The target is an MmcQ/YjbR family DNA-binding protein from Parvularculaceae.

Target sequence: MQSPGANGRNCGLATPALEKPMPSKRLLAAQEKLRRYGLTLPEAFEDHPWGHIALKVRKKAFVFLSGTEFHEGKLRITVKLPRSGEIVKETLPYVEAAGYGLGRSGWITARFAPKDRIDIAMLCDWIDQSYVAIAPKKLGALVAAHRRGES

Starting minibinder sequence: QRPLTEQEAEMFLAAAIYSQEIEEAKKDPERRKKMIAFLERLLREQGGKMTPEEREKLRQILRELLQ

The predicted pose of the binder on its target:
Amino acid sequence: MQSPGANGRNCGLATPALEKPMPSKRLLAAQEKLRRYGLTLPEAFEDHPWGHIALKVRKKAFVFLSGTEFHEGKLRITVKLPRSGEIVKETLPYVEAAGYGLGRSGWITARFAPKDRIDIAMLCDWIDQSYVAIAPKKLGALVAAHRRGES
Amino acid sequence: QRPLTEQEAEMFLAAAIYSQEIEEAKKDPERRKKMIAFLERLLREQGGKMTPEEREKLRQILRELLQ
């Protein structure tokens, strides 16, 4: 009889099917910082393909973020790192190649639990590298020049 | 609609990336075969969670790979 009344209000919360952990405030704040940073890059805009957050330039995504779906309560960021991807995968325990063969193209995924240290400056450098790899050459050059202080 | 599982989320992520890197996939026969199989599986298993526009985009990519 686990009818609606047996556990008090069986939906004392909104729905029993939503037993997923709520994302931590730290992870939501980190995601917002990364999203805002990526949107500062030339012509960057936000899209939601299949429910993810995608930051795009000229129809191509250069960053994917969890959005509202934090599997196992973790923040996920996926970026393309053609230069540092192999080193990063080997040295950082929270990084792995993106699945389905995408690691061969330099795509990596990092996952952060609520108590993990999150180096926002490093992740923003990753976002820059990913943008440069994806954007048209002229737009990427603006970002690369800015990083070198040539603005 | 229920939330995506982690595996489903990874599949949709991969689909988005392959769709924007299709020309690189065409140059590697092994990647081309894997991408075709992956897209067919995605459309079959997860097509109901896509908009009609998303499904048609993936079908166009699949047709291009099969040429």
């Amino acid at each position: 009889m686990q009818s609606p009344g047996a556990n008090g209000r069986n939906c004392g919360l909104a729905t029993p099917a939503l037993e997923k952990p709520m994302p931590s405030k730290r992870l939501l704040a980190a995601q917002e910082k990364l999203r805002r940073y990526g949107l500062t890059l030339p012509e960057a805009f936000e899209d939601h393909p299949w429910g993810h957050i995608a930051l795009k330039v000229r129809k191509k995504a250069f960053v994917f973020l969890s959005g509202t779906e934090f599997h196992e309560g973790k923040l996920r960021i996926t970026v393309k790192l053609p230069r540092s991807g192999e080193i990063v995968k080997e040295t950082l325990p929270y990084v792995e190649a993106a699945g389905y063969g995408l690691g061969r193209s330099g795509w990596i995924t990092a996952r952060f639990a609520p108590k993990d240290r999150i180096d926002i400056a490093m992740l923003c450098d990753w976002i820059d590298q990913s943008y440069v790899a994806i954007a048209p050459k002229k737009l990427g050059a603006l970002v690369a020049a800015h990083r070198r202080g040539e603005s | 609609q229920r939330p995506l599982t982690e595996q489903e989320a990874e599949m949709f992520l991969a689909a988005a990336i392959y769709s924007q890197e299709i020309e690189e996939a065409k140059k590697d026969p092994e990647r081309r075969k894997k991408m075709i199989a992956f897209l067919e599986r995605l459309l079959r298993e997860q097509g109901g969670k896509m908009t009609p526009e998303e499904r048609e985009k993936l079908r166009q990519i699949l047709r291009e790979l099969l040429q």

All structures and binding outcomes here were predicted by computer, and none was measured in an assay.

## Round 1: E10A

With E10A, the modelled interaction got much weaker than in the starting design, which served as the template (the best design so far). Glu10, in the binder's first helix, had formed salt bridges with the target's Arg76 and Arg111. Alanine has neither the charge nor the reach to engage them, and the variant could not be placed reliably on the target. That suggested the acid was an anchor.

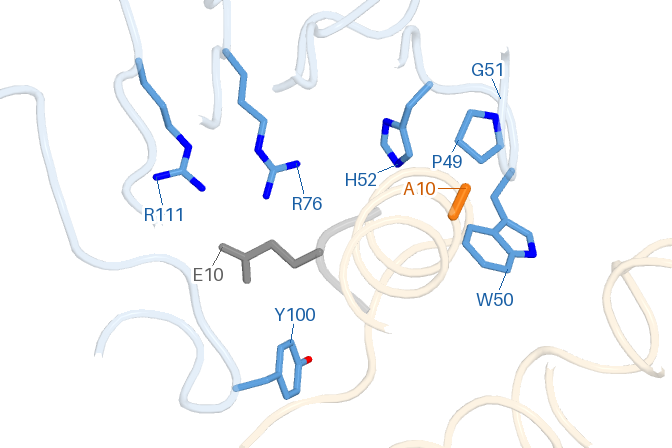
E10A overlaid on the template's pose near target Arg76 and Arg111, with the old side chain gray, the new one orange and target residues blue. Throughout, dashed lines are the polar contacts of just the one model drawn; the text counts only contacts that most of the models share.

## Round 2: M11D

M11D came out far behind in the prediction. Met11, also in helix 1, had rested against the ring of the target's Tyr100, and with aspartate the binding position became uncertain. A short, charged side chain probably could not cover the ring as the long, nonpolar methionine had. Aspartate is also a poor helix former.

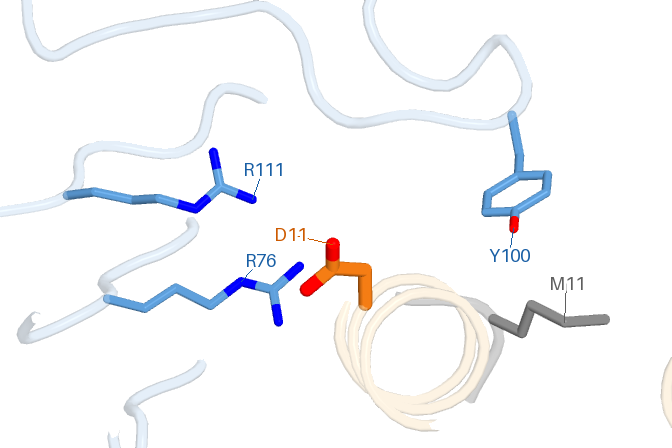
M11D on the template's pose, with target Tyr100, Arg76 and Arg111.

## Round 3: E21I

The edit E21I weakened the modelled interaction. Farther along helix 1, the binder's Glu21 had made a salt bridge with the target's Lys80 while both hydrogen bonding to Trp107 and lying against it. Isoleucine kept no consistent contact with the target. Even beside a tryptophan, a hydrophobic side chain was apparently no substitute for the carboxylate.

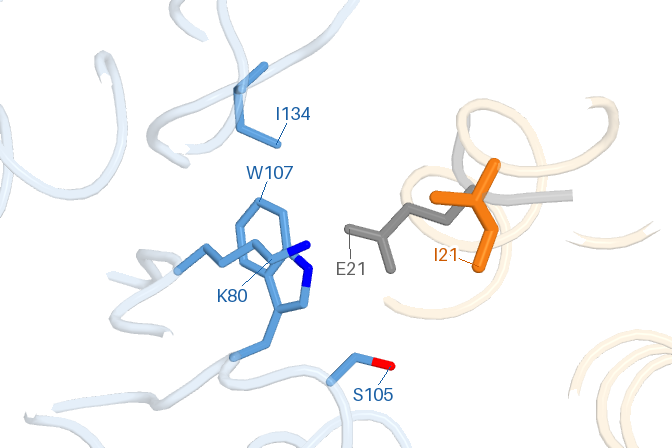
E21I with target Lys80, Ser105 and Trp107.

## Round 4: T5S+A14E

Together, T5S+A14E fell behind the template in the prediction. Binder position 5, in the loop before helix 1, only grazed the target's His71 as either threonine or serine. Ala14 had sat against the target's Tyr100, whereas Glu14 met Gly99, and the binder shifted. Its Glu6 lost a salt bridge to Arg111, its Met11 left Tyr100, and its Ile17 left Phe64. Crowding by the larger glutamate seemed the likelier cause, though neither edit was tested alone.

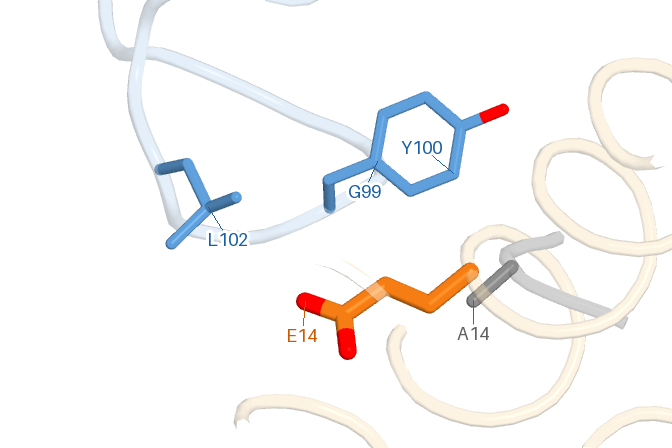
A14E beside target Gly99, Tyr100 and Leu102.

## Round 5: E21K

E21K made the modelled interaction far weaker, and no dependable complex emerged. The edit put a positive charge where the binder's Glu21 had paired with the target's Lys80 and accepted a hydrogen bond from Trp107. The larger setback compared with isoleucine fitted a simple reading: both edits removed an attraction, and lysine probably added repulsion as well.

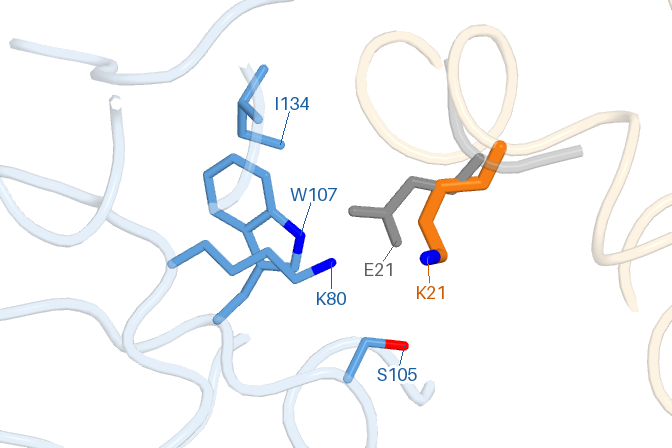
E21K with target Lys80 and Trp107.

## Round 6: E6V+E10K

The prediction put E6V+E10K a long way behind. Near the start of helix 1, the binder's Glu6 had touched the target's His71 and formed a salt bridge with Arg111, despite lying close to the similarly charged Glu72. Valine removed that acid, while Lys10 reversed the charge that had faced Arg76 and Arg111. The binding geometry was left unresolved. Since losing Glu10 had been so costly in round 1, E10K could have accounted for this, leaving valine's effect unknown.

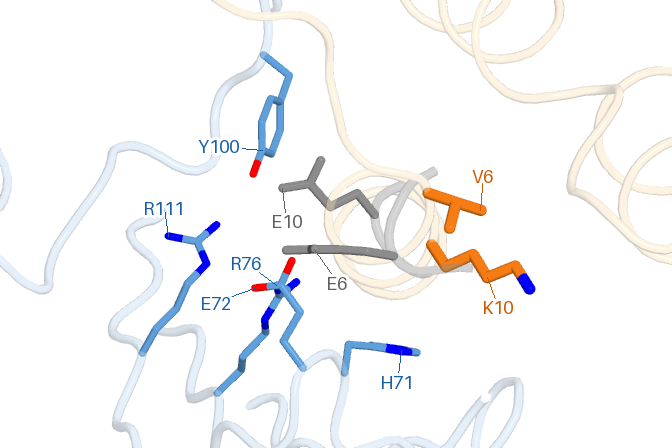
E6V+E10K near target His71, Glu72, Arg76 and Arg111.

## Round 7: L13A+E54V

For L13A+E54V, the modelled interaction weakened sharply. Leu13 in binder helix 1 had nestled against Phe64 and Thr78 on the target's strands, and Glu54 in helix 3 had leaned on the target's Trp50 and hydrogen bonded to it. The variant had no trustworthy placement. Alanine may have left a hydrophobic gap, and valine's side chain cannot hydrogen bond, but the two effects could not be separated.

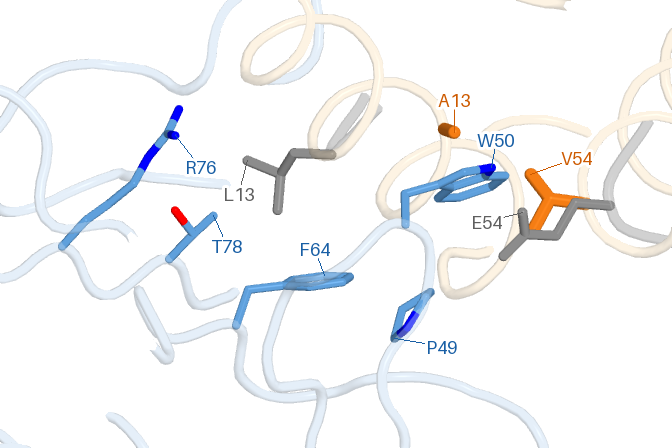
L13A+E54V on the template's pose, with target Trp50, Phe64 and Thr78.

## Round 8: Y18D

Y18D trailed the template by a wide margin in the prediction. The binder's Tyr18, in helix 1, had done double duty, hydrogen bonding to the backbone of the target's Tyr100 and making nonpolar contact with Leu102. With aspartate, the position of the binder was unclear. The replacement was probably too short to reach that backbone and too polar to suit the leucine.

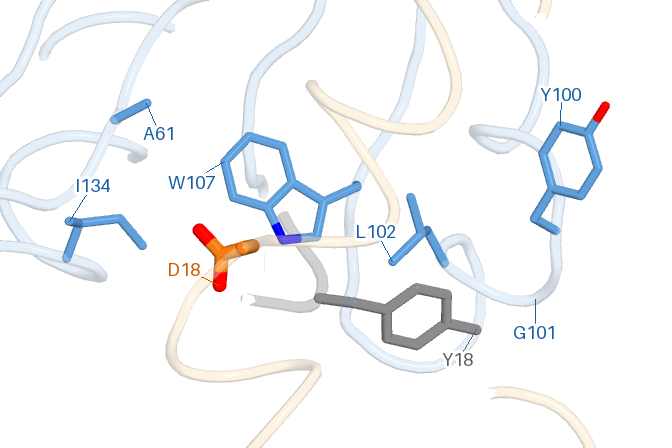
Y18D on the template's pose, near target Tyr100, Gly101 and Leu102.

## Round 9: Q20L

A much weaker modelled interaction followed from Q20L. Gln20 in binder helix 1 had lain against the target's Lys60 and Ala61 and hydrogen bonded to the Ala61 backbone. Leucine is similar in size but lacks the side-chain amide, and it yielded no reliable arrangement of the chains. The hydrogen bond therefore seemed to matter more than simply filling the space.

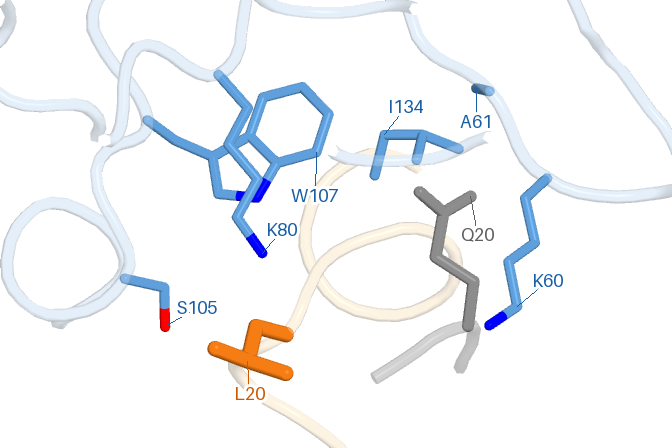
Q20L on the template's pose, beside target Lys60 and Ala61.

## Round 10: E6D+I17T

E6D+I17T ended up far behind in the prediction, without a well-defined complex. Aspartate kept the charge at binder position 6 but shortened its reach toward the target's Arg111. Ile17, in the middle of helix 1, had fitted against the target's Phe64, Leu102 and Trp107, and threonine brought a smaller, partly polar side chain to that hydrophobic cluster. Either change could have contributed.

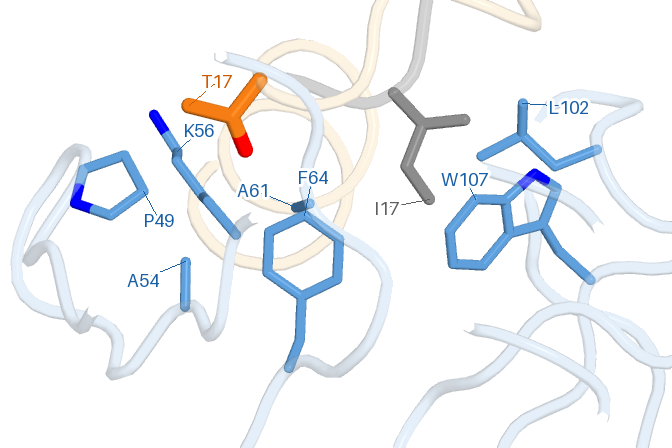
I17T on the template's pose, among target Phe64, Leu102 and Trp107.

## Round 11: M11Q+L13Y

With M11Q+L13Y, the modelled interaction became considerably weaker, and the binder could not be located with any certainty. Glutamine offered a more polar partner for the target's Tyr100 than the binder's Met11 had. Tyrosine put a large ring where Leu13 had fitted against the target's Phe64 and Thr78, and may have been too bulky. As in round 7, the accompanying edit prevented a firm conclusion about position 13.

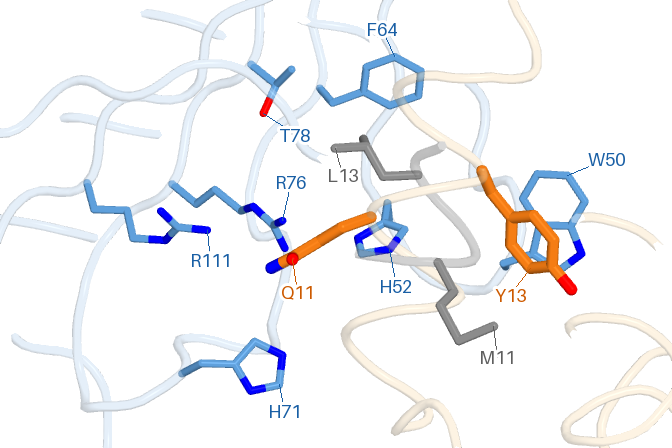
M11Q+L13Y on the template's pose, with target Phe64, Arg76 and Thr78.

## Round 12: T5S+Q20W

The pair T5S+Q20W came out a long way behind in the prediction and gave no convincing binding geometry. The binder's Thr5 had only brushed the target's His71, so suspicion fell mainly on position 20. Tryptophan's rigid rings were unlikely to reproduce glutamine's fit against the target's Lys60 or its hydrogen bond to the Ala61 backbone. That agreed with the leucine result, although this edit was not isolated.

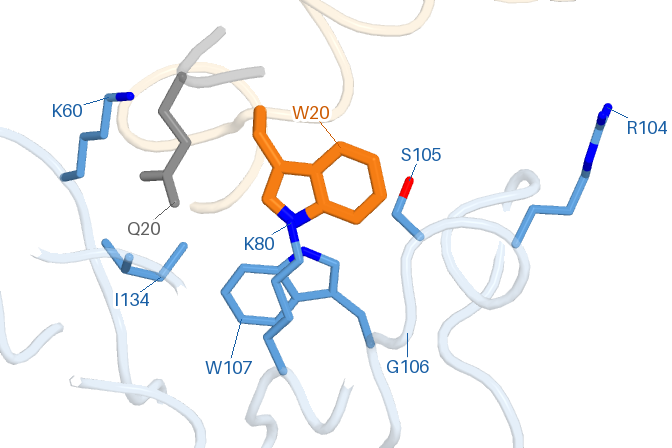
Q20W on the template's pose, with target Lys60, Lys80 and Trp107.

## Round 13: A16M+E54L

A16M+E54L greatly weakened the modelled interaction. Ala16 in binder helix 1 had sat close against the target's Trp50 and Phe64, where methionine may have had too little room. Leucine at binder position 54 also removed glutamate's ability to hydrogen bond with Trp50. With no reliable complex to inspect, the loss could not be assigned to either edit.

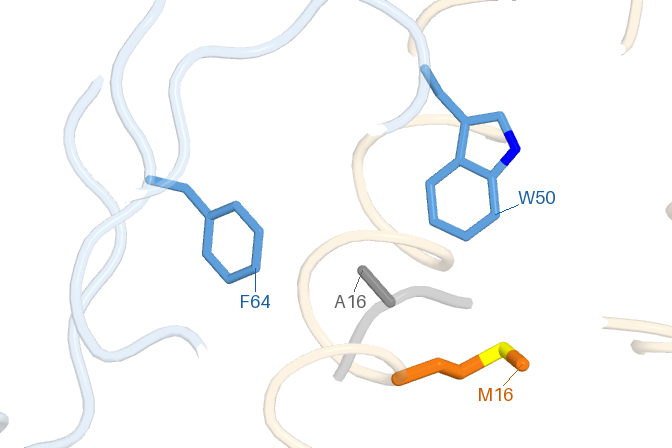
A16M on the template's pose, beside target Trp50 and Phe64.

## Round 14: F12R

With F12R, the modelled interaction got stronger. Phe12 in binder helix 1 had lain against the target's Trp50, and Arg12 did the same, while the binder's Glu54 no longer rested on that tryptophan. Arginine can set its flat, positive end against an aromatic ring and tolerates solvent better than phenylalanine. That may have helped, but the contacts alone did not explain the gain. This variant became the template.

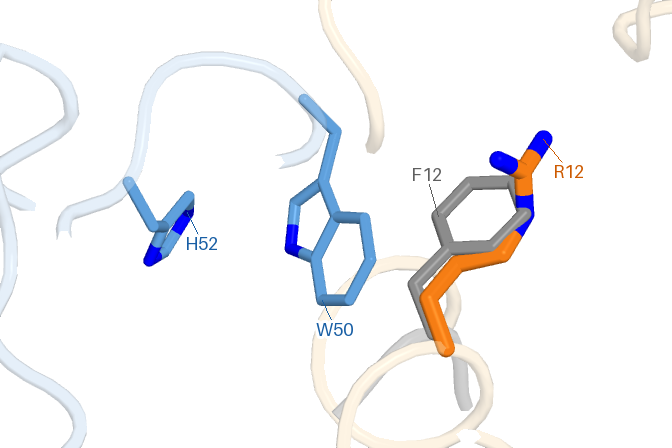
F12R with target Trp50 and His52.

## Round 15: F38M

Against the new template, F38M came out behind in the prediction. Phe38 in binder helix 2 had touched the target's Tyr100, but methionine made only glancing contact with Gly101. The binder's Ala16 gained contact with Trp50 and lost it with Phe64, and its Glu21 lost a hydrogen bond that the template made to the target's Ser105. A broad, rigid ring perhaps supported this target loop better than a flexible chain.

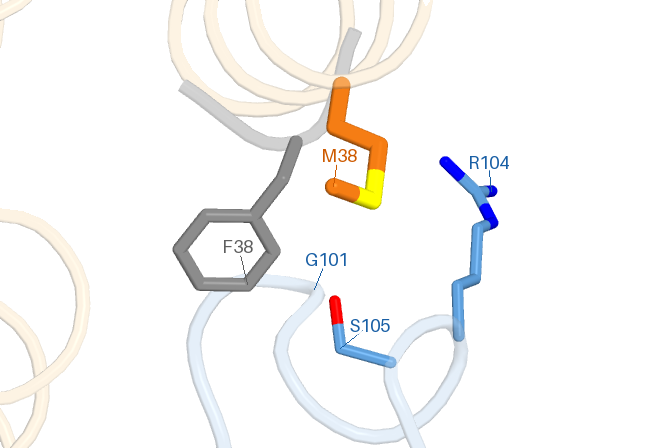
F38M near target Gly101, Arg104 and Ser105, with the old binder overlaid on the new pose.

## Round 16: M11E

The modelled interaction was weaker with M11E. The binder's Glu11 kept methionine's contact with the target's Tyr100 and even added a hydrogen bond to it. However, the binder's Ala16 lost Phe64, and its Glu21 lost the hydrogen bond to Ser105. The new bond evidently did not offset those losses or the cost of partly burying a charge. The setback was smaller than aspartate's on the earlier template, perhaps because glutamate is longer.

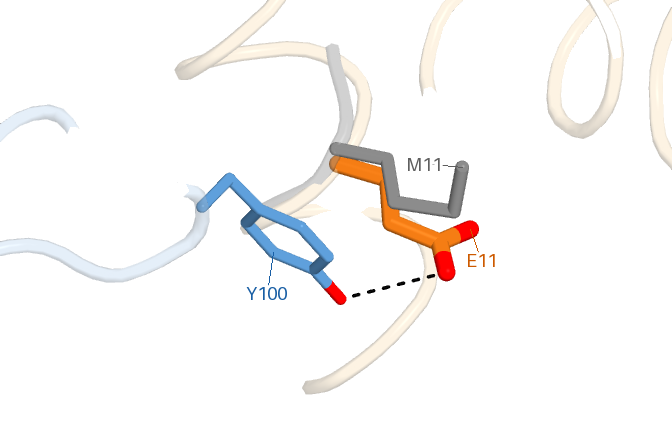
M11E beside target Tyr100.

## Round 17: M11E+E54F

M11E+E54F came out ahead in the prediction. In the template, the binder's Glu54 had no lasting contact with the target, whereas Phe54 reached from helix 3 to the target's Tyr100. The binder's Glu11 still touched that tyrosine, without the hydrogen bond. Its Phe38 traded Tyr100 for Gly101 and Arg104, and its Glu24 gained a salt bridge to the target's Lys60.

Because M11E alone had lost ground, the comparison pointed to E54F as the source of the gain, plausibly through aromatic contact with Tyr100. Whether Phe54 needed Glu11 beside it went untested. Both edits were carried into the template.

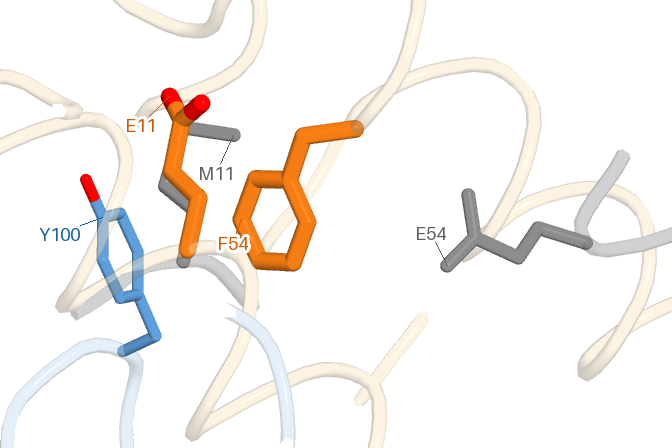
M11E+E54F with target Tyr100.

## Round 18: F38N+F54H

F38N+F54H left the modelled interaction weaker than the template's. The binder's Asn38 hydrogen bonded to the backbone of the target's Gly101, replacing phenylalanine's contacts with Gly101 and Arg104. His54 still touched the target's Tyr100, but with a smaller, more polar ring. Both edits gave up nonpolar surface, which the added hydrogen bond apparently did not repay, though their separate shares were unknown.

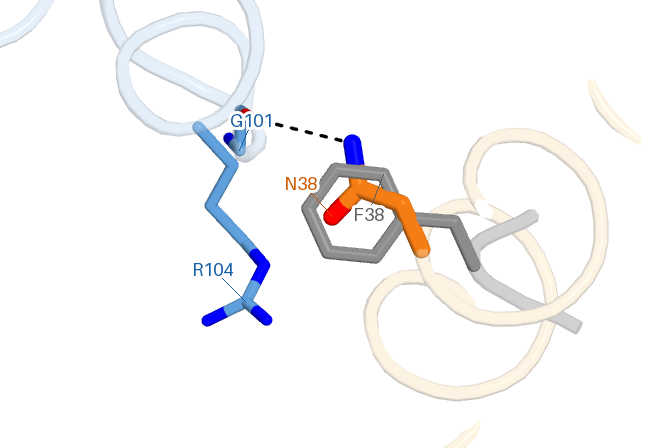
F38N with target Gly101 and Arg104.

## The resulting design and what the predictions favor

The best design was the one from round 17, carrying M11E+F12R+E54F. It came out far ahead of the starting design in the prediction, with a confidently modelled interface.

Final sequence: QRPLTEQEAEERLAAAIYSQEIEEAKKDPERRKKMIAFLERLLREQGGKMTPEFREKLRQILRELLQ

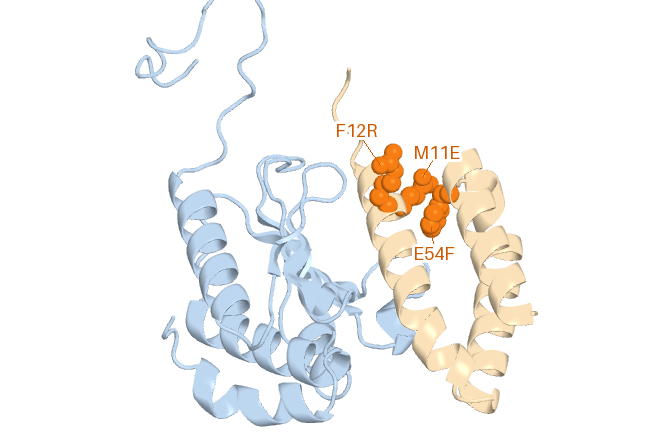
The whole final complex, with the target pale blue, the binder pale orange and the side chains that differ from the start shown as orange spheres.

The predictions favored keeping binder helix 1 as the core of the interface. Single edits gave the clearest support to Glu10 facing the target's Arg76 and Arg111, Glu21 facing Lys80 and Trp107, Tyr18 reaching the Tyr100 backbone, and Gln20 bonding to the Ala61 backbone. Removing or reversing those charges, or losing those hydrogen bonds, is best avoided.

Paired edits suggested, less firmly, keeping the binder's Glu6 near Arg111, medium-sized hydrophobic residues at 13 and 17 over the target's Phe64 patch, and small residues at 14 and 16, where the helix lay close to the target.

Around that core, the predictions favored arginine at binder position 12 against the target's Trp50, and phenylalanines at 38 and 54 along the target's surface from Tyr100 to Arg104. Position 11 seemed to need a long side chain against Tyr100: aspartate fared very poorly, and glutamate came out ahead only alongside Phe54. In this region, designs that traded nonpolar surface for an extra hydrogen bond were predicted to bind more weakly.